Target, the transcriptional coactivator p15 (PC4) C-terminal domain-containing protein from Candidatus Marinimicrobia (possibly one domain of it): MAELERTETEKLVIQAKDFKGHQYIDFRIYYLADEDQWRPTQKGVTVAPKLWEDFKKGVEEAEVLLKAEGLL

Starting design, a 90-residue minibinder: GKVIKEIYVKEKEVKKIFEKIYKDMLENGDSDDFSFSIFYDEKKGQEYLSLYNEKRNKEIRIYAESEEALKLMARNAIKYYFLFLALKNQ

A model of the two together, with the target as the first chain:
């Protein structure tokens, strides 16, 4: 599991999950709820491990566009 | 969530579909209620992209007609996920 803190109350969590007998990699925003409990949001994307290389290419494309917009 | 639409896409259609999805999400202003999930449909024997809008409780499923279409779907799903997240930080 990997975590990237966005703010004091939101973080991006990257983890492997099993869903109905299939492995996938989940990227998801979690928010800090009452009593210091992190809960998942609907803001996420999942991918099967066999598609990982194509997934990485999508990240690279997003990086290019975000740099062009001055957001990176 | 309620599946309101099932779409079958060829490789050449993937970019256009995602550009339309992204434009619609920006125009409707509902950036906090989306997810892009690629799951396996046991009954159909193929992977699909689930596009889910929580506020509207609606799901669109996009099925790839080829392995190349599936690869492009994964590539575009993460691309637009991060682009959309970046808009939230403005």
């Amino acid at each position: 599991m990997a975590e990237l803190e966005r703010t004091e109350t939101e973080k991006l969590v990257i983890q492997a999950k099993d869903f109905k007998g299939h492995q996938y990699i989940d990227f998801r925003i979690y928010y800090l709820a009452d009593e210091d409990q992190w809960r998942p949001t609907q803001k996420g994307v999942t991918v099967a491990p066999k598609l990982w290389e194509d997934f990485k290419k999508g990240v690279e494309e997003a990086e290019v566009l975000l740099k062009a917009e001055g957001l990176l | 969530g309620k599946v309101i639409k099932e779409i079958y896409v060829k490789e050449k259609e993937v970019k256009k579909i995602f550009e339309k999805i992204y434009k619609d999400m920006l125009e409707n202003g509902d950036s906090d209620d989306f997810s892009f999930s690629i799951f396996y449909d046991e009954k159909k024997g193929q992977e699909y992209l689930s596009l889910y809008n929580e506020k509207r409780n609606k799901e669109i499923r996009i099925y790839a007609e080829s392995e190349e279409a599936l690869k492009l779907m994964a590539r575009n799903a993460i691309k637009y996920y991060f682009l959309f997240l970046a808009l939230k930080n403005q």

The binder's second helix lay against a largely hydrophobic target surface running from Leu51 to Leu66. Its second strand and the preceding loop formed backbone hydrogen bonds with target Gly44 and Thr46. Every structure and outcome here reflects what a structure prediction model made of the interface, with nothing measured in a lab.

The starting design was the first incumbent, the running best on which each variant was built and against which it was judged. A77N + I78L altered its second helix, where Ala77 grazed target Val45 and Ile78 nestled among target Val45, Phe55, Gly58 and Val59. Predicted affinity decreased. The binder could not be placed reliably, so no contacts explained the loss.

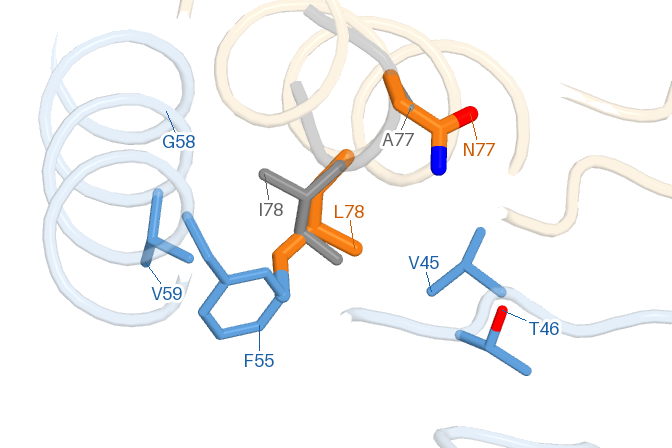
Binder mutations I78L and A77N near target Val45, Phe55 and Val59, with old side chains gray, new ones orange and target residues blue. In every panel, a dashed line is a polar contact in that particular model; the description keeps to bonds found in a majority of the models.

Y40A + E54S + K79P replaced a strand tyrosine touching target His22, a loop glutamate touching target Gln42, and a helical lysine salt-bridged to target Glu61. The variant ranked worse, and its placement was uncertain. Proline lacks the backbone hydrogen that a helix needs, making it a plausible culprit.

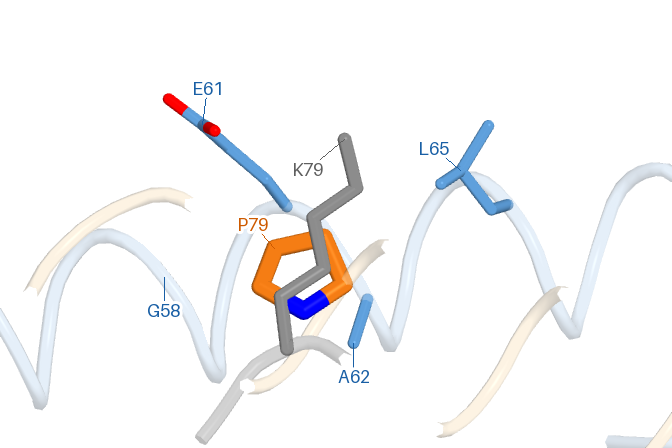
K79P beside target Gly58, Glu61, Ala62 and Leu65.

F82Y + L83Y + K88R changed the helix's far end, where Phe82 met target Val59, Leu83 met target Leu65 and Leu66, and Lys88 sat near target Lys43. The predicted effect was negative, with no dependable binding geometry. Tyrosine hydroxyls may have suited this greasy surface poorly.

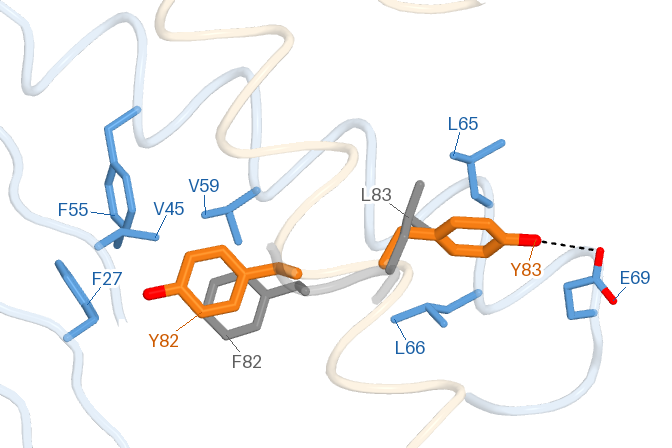
F82Y and L83Y near target Val59, Leu65 and Leu66.

L70E + I78L paired the same isoleucine swap with replacement of a helical leucine resting on target Leu51. It came out behind in the prediction. Binder Glu70 still touched that leucine, while Leu78 traded target Val45 and Gly58 for Phe27. Either a charge against a hydrophobic residue or the altered branching could have been responsible.

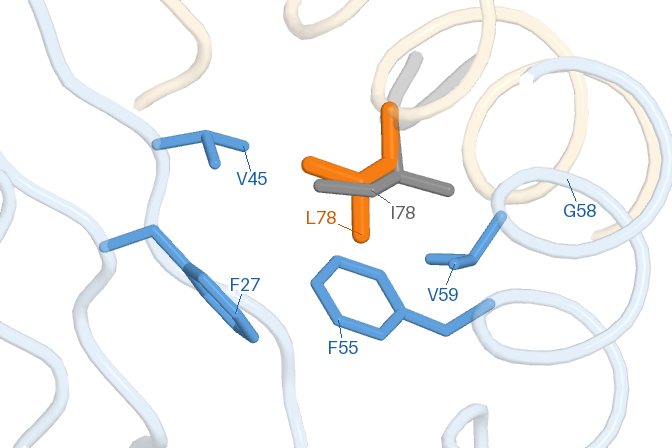
I78L among target Phe27, Val45, Phe55, Gly58 and Val59.

In Y81A + F82W, the outgoing tyrosine had covered target Lys43, Gly44 and Val45, and the phenylalanine had touched target Val59. A predicted loss followed, and no trustworthy complex emerged. Shrinking one helical side chain while enlarging its neighbor may have spoiled the fit.

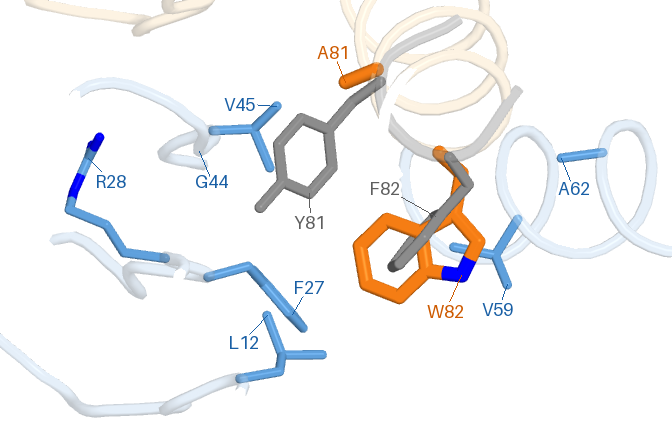
Y81A and F82W near target Gly44, Val45 and Val59.

A74V + N89F changed two helix residues, an alanine against target Leu51 and an asparagine hydrogen-bonded to target Arg6. This ranked worse. Binder Val74 added contact with target Asp54 and Phe89 leaned on target Arg6, but binder Phe36 lost its backbone bonds to target Gly44 and Thr46. The added bulk perhaps shifted the binder away from that strand.

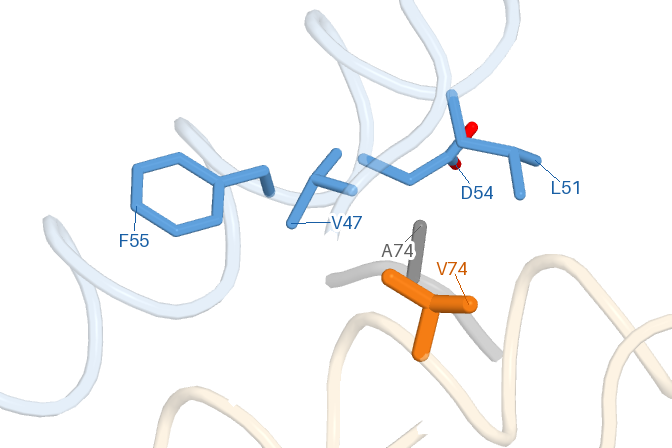
A74V near target Leu51, Asp54 and Phe55.

S37D + E47F + F82L replaced a loop serine that brushed target Arg28 and Thr46, a third-strand glutamate paired with target Lys50, and the phenylalanine on target Val59. Predicted affinity increased, and this variant became the incumbent. Binder Asp37 formed a salt bridge with target Arg28, despite the nearby negative charge of target Asp26. Binder Phe47 lay on target Ala48 and Lys50, binder Glu67 took over the bridge to that lysine, and Leu82 touched target Val59 and Ala62. Both charge pairing and new packing probably helped, though their shares could not be separated.

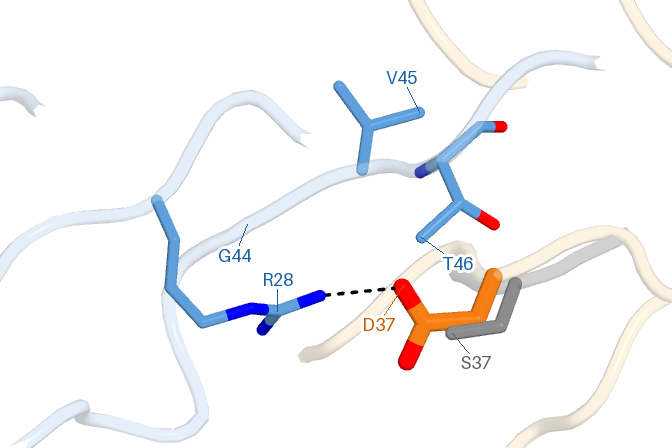
S37D beside target Arg28 and Thr46.

E42D + Y81F shortened a loop glutamate hydrogen-bonded to target His22 and removed the tyrosine hydroxyl that bonded to the backbone of target Lys43. The predicted effect was positive, and both mutations were kept. Binder Asp42 preserved the histidine bond, while Phe81 retained the ring's contacts and reached target Leu12. The hydroxyl thus seemed dispensable in a spot lined partly by leucine and valine.

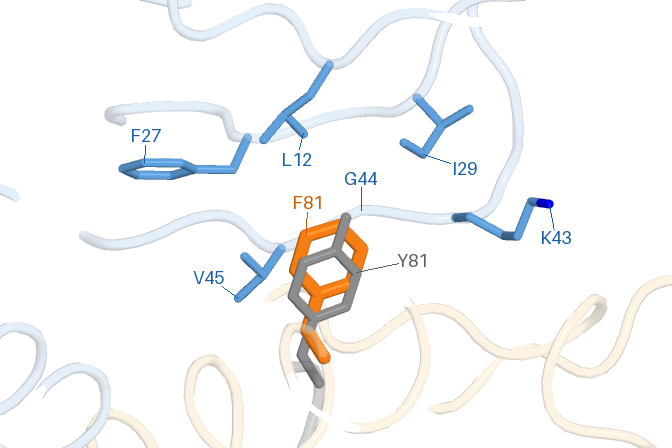
Y81F among target Leu12, Lys43, Gly44 and Val45.

R75Y + I78L + N89D involved an arginine salt-bridged to target Glu61, the isoleucine on target Phe55, Gly58 and Val59, and an asparagine now without a steady partner. The predicted loss was large. Binder Tyr75 offered target Glu61 a hydrogen bond instead, Leu78 again exchanged target Gly58 for Phe27, and Asp89 paired with target Arg6. That new bridge apparently could not offset the other changes along the helix.

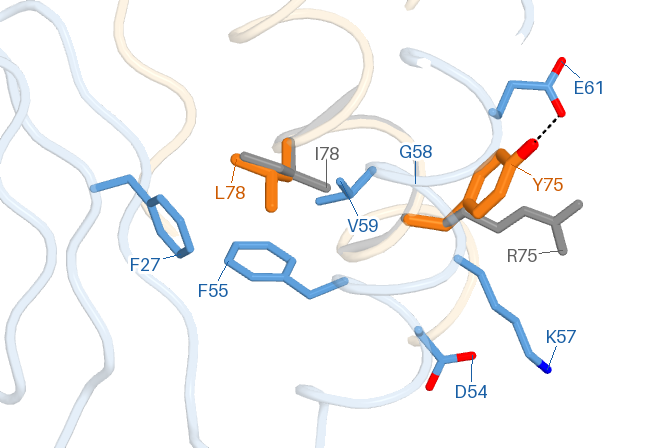
R75Y and I78L near target Phe27, Phe55, Gly58 and Glu61.

F39L + K79F altered a strand phenylalanine lying on target Phe19, Tyr24 and Thr46, along with the lysine bridged to target Glu61. Predicted affinity was about unchanged, so the incumbent stayed. Binder Leu39 kept both aromatic partners but lost the threonine, while Phe79 gave up the salt bridge and reached target Leu65. The mutations may each have been neutral, or may have cancelled out.

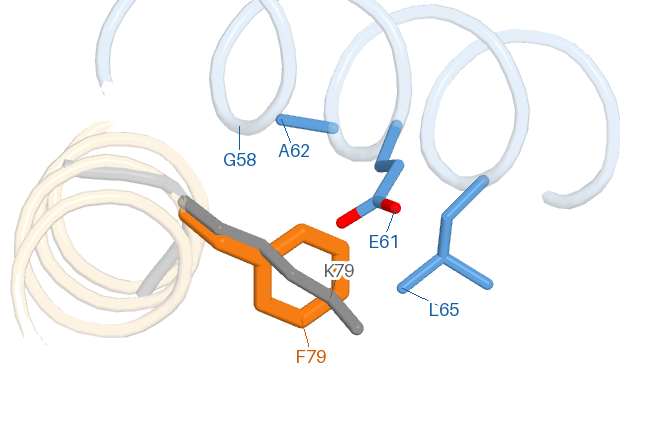
K79F beside target Glu61, Ala62 and Leu65.

D37S + I78V reverted the aspartate paired with target Arg28 and trimmed the isoleucine facing the target helix. The variant came out behind in the prediction. Binder Ser37 only skimmed target Thr46, and Val78 retained only target Phe55. The missing salt bridge was a likely cause, although valine may have contributed.

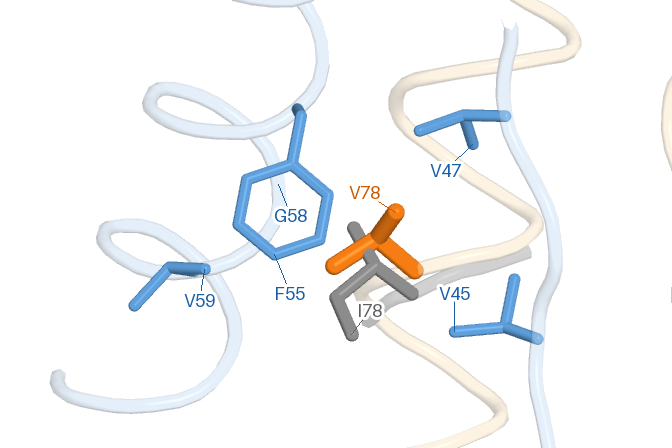
I78V near target Phe55, Gly58 and Val59.

D37N + F81S neutralized the same aspartate and removed the ring covering target Leu12, Lys43, Gly44 and Val45. Predicted affinity decreased sharply. Binder Asn37 still hydrogen-bonded to target Arg28, but Ser81 hardly reached target Val45, and binder Phe36 lost its hold on target Gly44 and Val45. Beyond the lost charge, removing the ring may have left the neighboring loop unsupported.

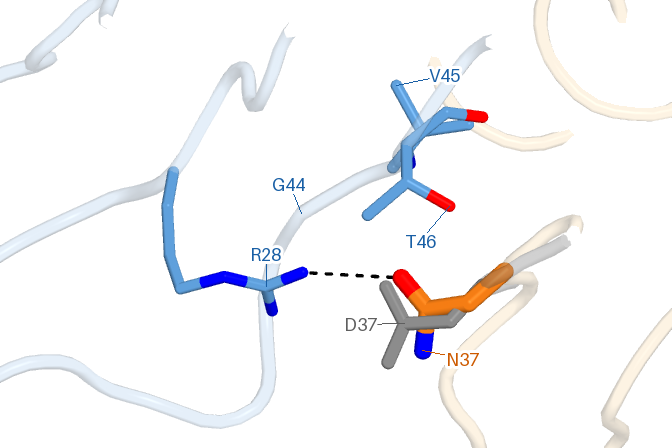
D37N beside target Arg28 and Thr46.

K20E + D37T combined a first-helix lysine that had no lasting target contact with another change to the aspartate facing target Arg28. It ranked worse. Binder Glu20 likewise found no partner, and Thr37 touched target Thr46 without engaging the arginine. This was the clearest suggestion that position 37 needed its negative charge, though an indirect effect of K20E remained possible.

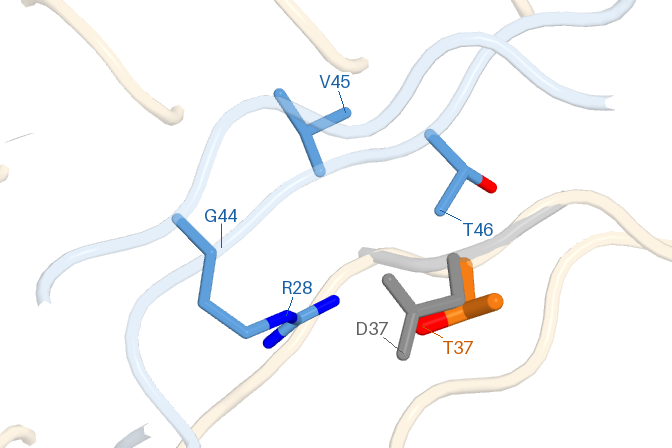
D37T near target Arg28 and Thr46.

K79F + L83I changed residues a helical turn apart, the lysine bridged to target Glu61 and the leucine on target Leu65 and Leu66. The pair came out ahead in the prediction and was carried forward. Binder Phe79 spread over target Glu61, Ala62 and Leu65, while Ile83 kept both leucine contacts and added target Ala62. Together they probably covered this hydrophobic patch more fully. Since K79F had brought no gain alongside F39L, its value may have depended on its partner.

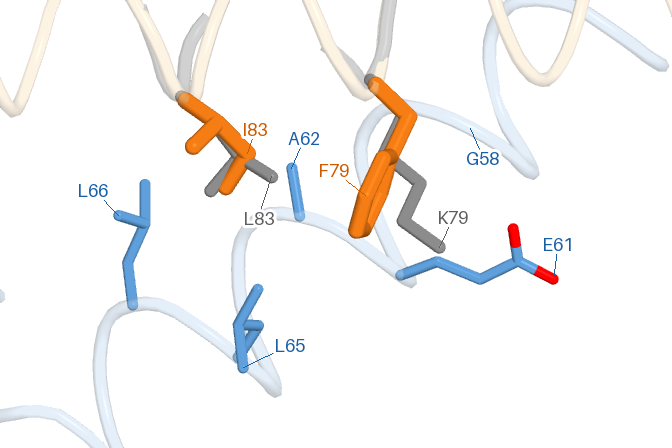
K79F and L83I against target Glu61, Ala62, Leu65 and Leu66.

K23N + E68K + I78A changed two helical residues lacking steady target contacts and cut back the isoleucine on target Phe55, Gly58 and Val59. The variant ranked about level and was not adopted. Binder Ala78 still met target Phe55 and Gly58, and binder residues 36 to 38 gained hydrogen bonds to target Thr46. Those bonds perhaps compensated, and bulk at position 78 appeared not to be essential.

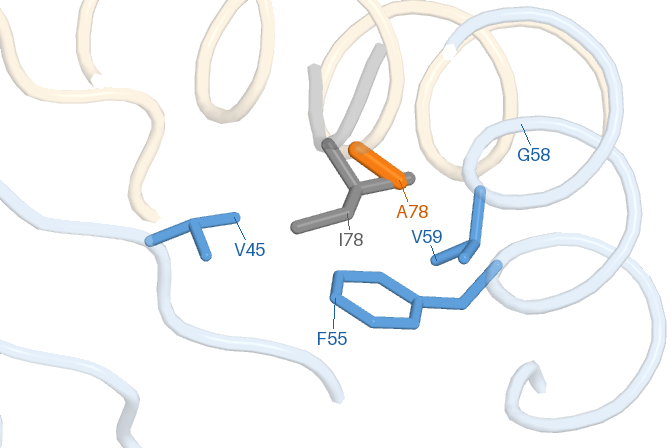
I78A near target Phe55, Gly58 and Val59.

F39E + A77G replaced the ring on target Phe19, Tyr24 and Thr46 and the alanine at the edge of target Val45. The predicted effect was strongly negative, leaving no credible binding arrangement. A carboxylate would be expected to suit the aromatic patch poorly, and glycine tends to loosen helices, so either could have hurt.

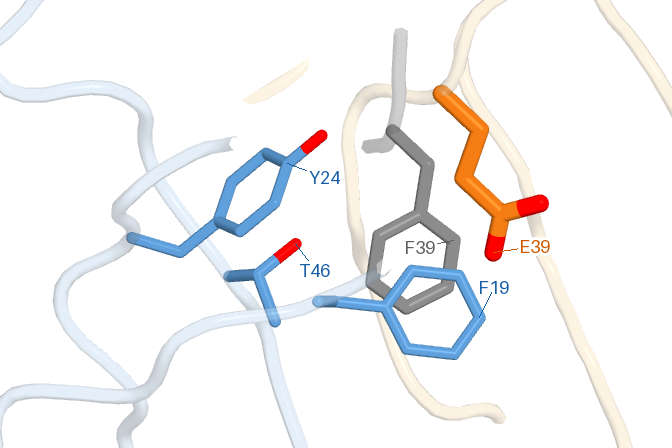
F39E, laid onto the earlier design's pose, beside target Phe19, Tyr24 and Thr46.

The best design overall carried S37D + E42D + E47F + K79F + Y81F + F82L + L83I. It ranked far better than the start, with a confidently predicted interface.

Final design: GKVIKEIYVKEKEVKKIFEKIYKDMLENGDSDDFSFDIFYDDKKGQFYLSLYNEKRNKEIRIYAESEEALKLMARNAIFYFLIFLALKNQ

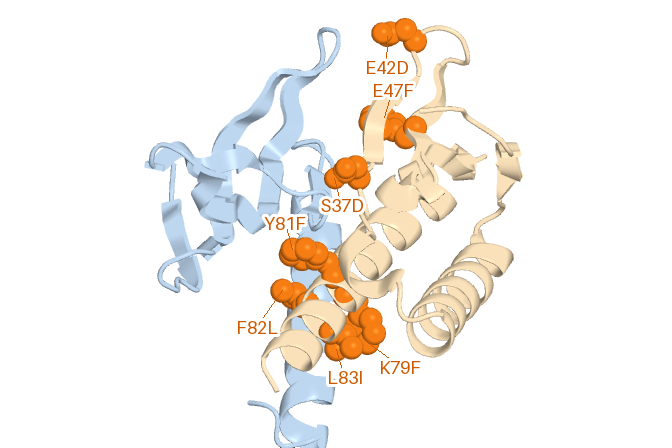
The whole final complex, with the target pale blue, the binder pale orange and side chains that differ from the start as orange spheres.

Against this target, the predictions favored a hydrophobic helix face: binder Phe79, Leu82 and Ile83 over target Val59, Ala62, Leu65 and Leu66, with Phe81 against target Leu12 and Val45. Beside it, they favored backbone pairing with the target strand around Gly44 and Thr46, aspartate at binder position 37 for target Arg28, and a hydrophobic side chain at 39 for target Phe19 and Tyr24. Binder Asp42 met target His22, binder Phe47 and Glu67 met target Lys50, and binder Arg75 paired with target Glu61.

Binder position 78 accepted isoleucine or alanine, whereas every variant with leucine or valine there ranked worse. The predictions also argued against neutralizing position 37, shrinking 81, placing charges at 39 or 70, using tyrosine or tryptophan at 82, and putting proline or glycine in the contact helix. Because mutations always came in combination, each of these single-position preferences remained an inference.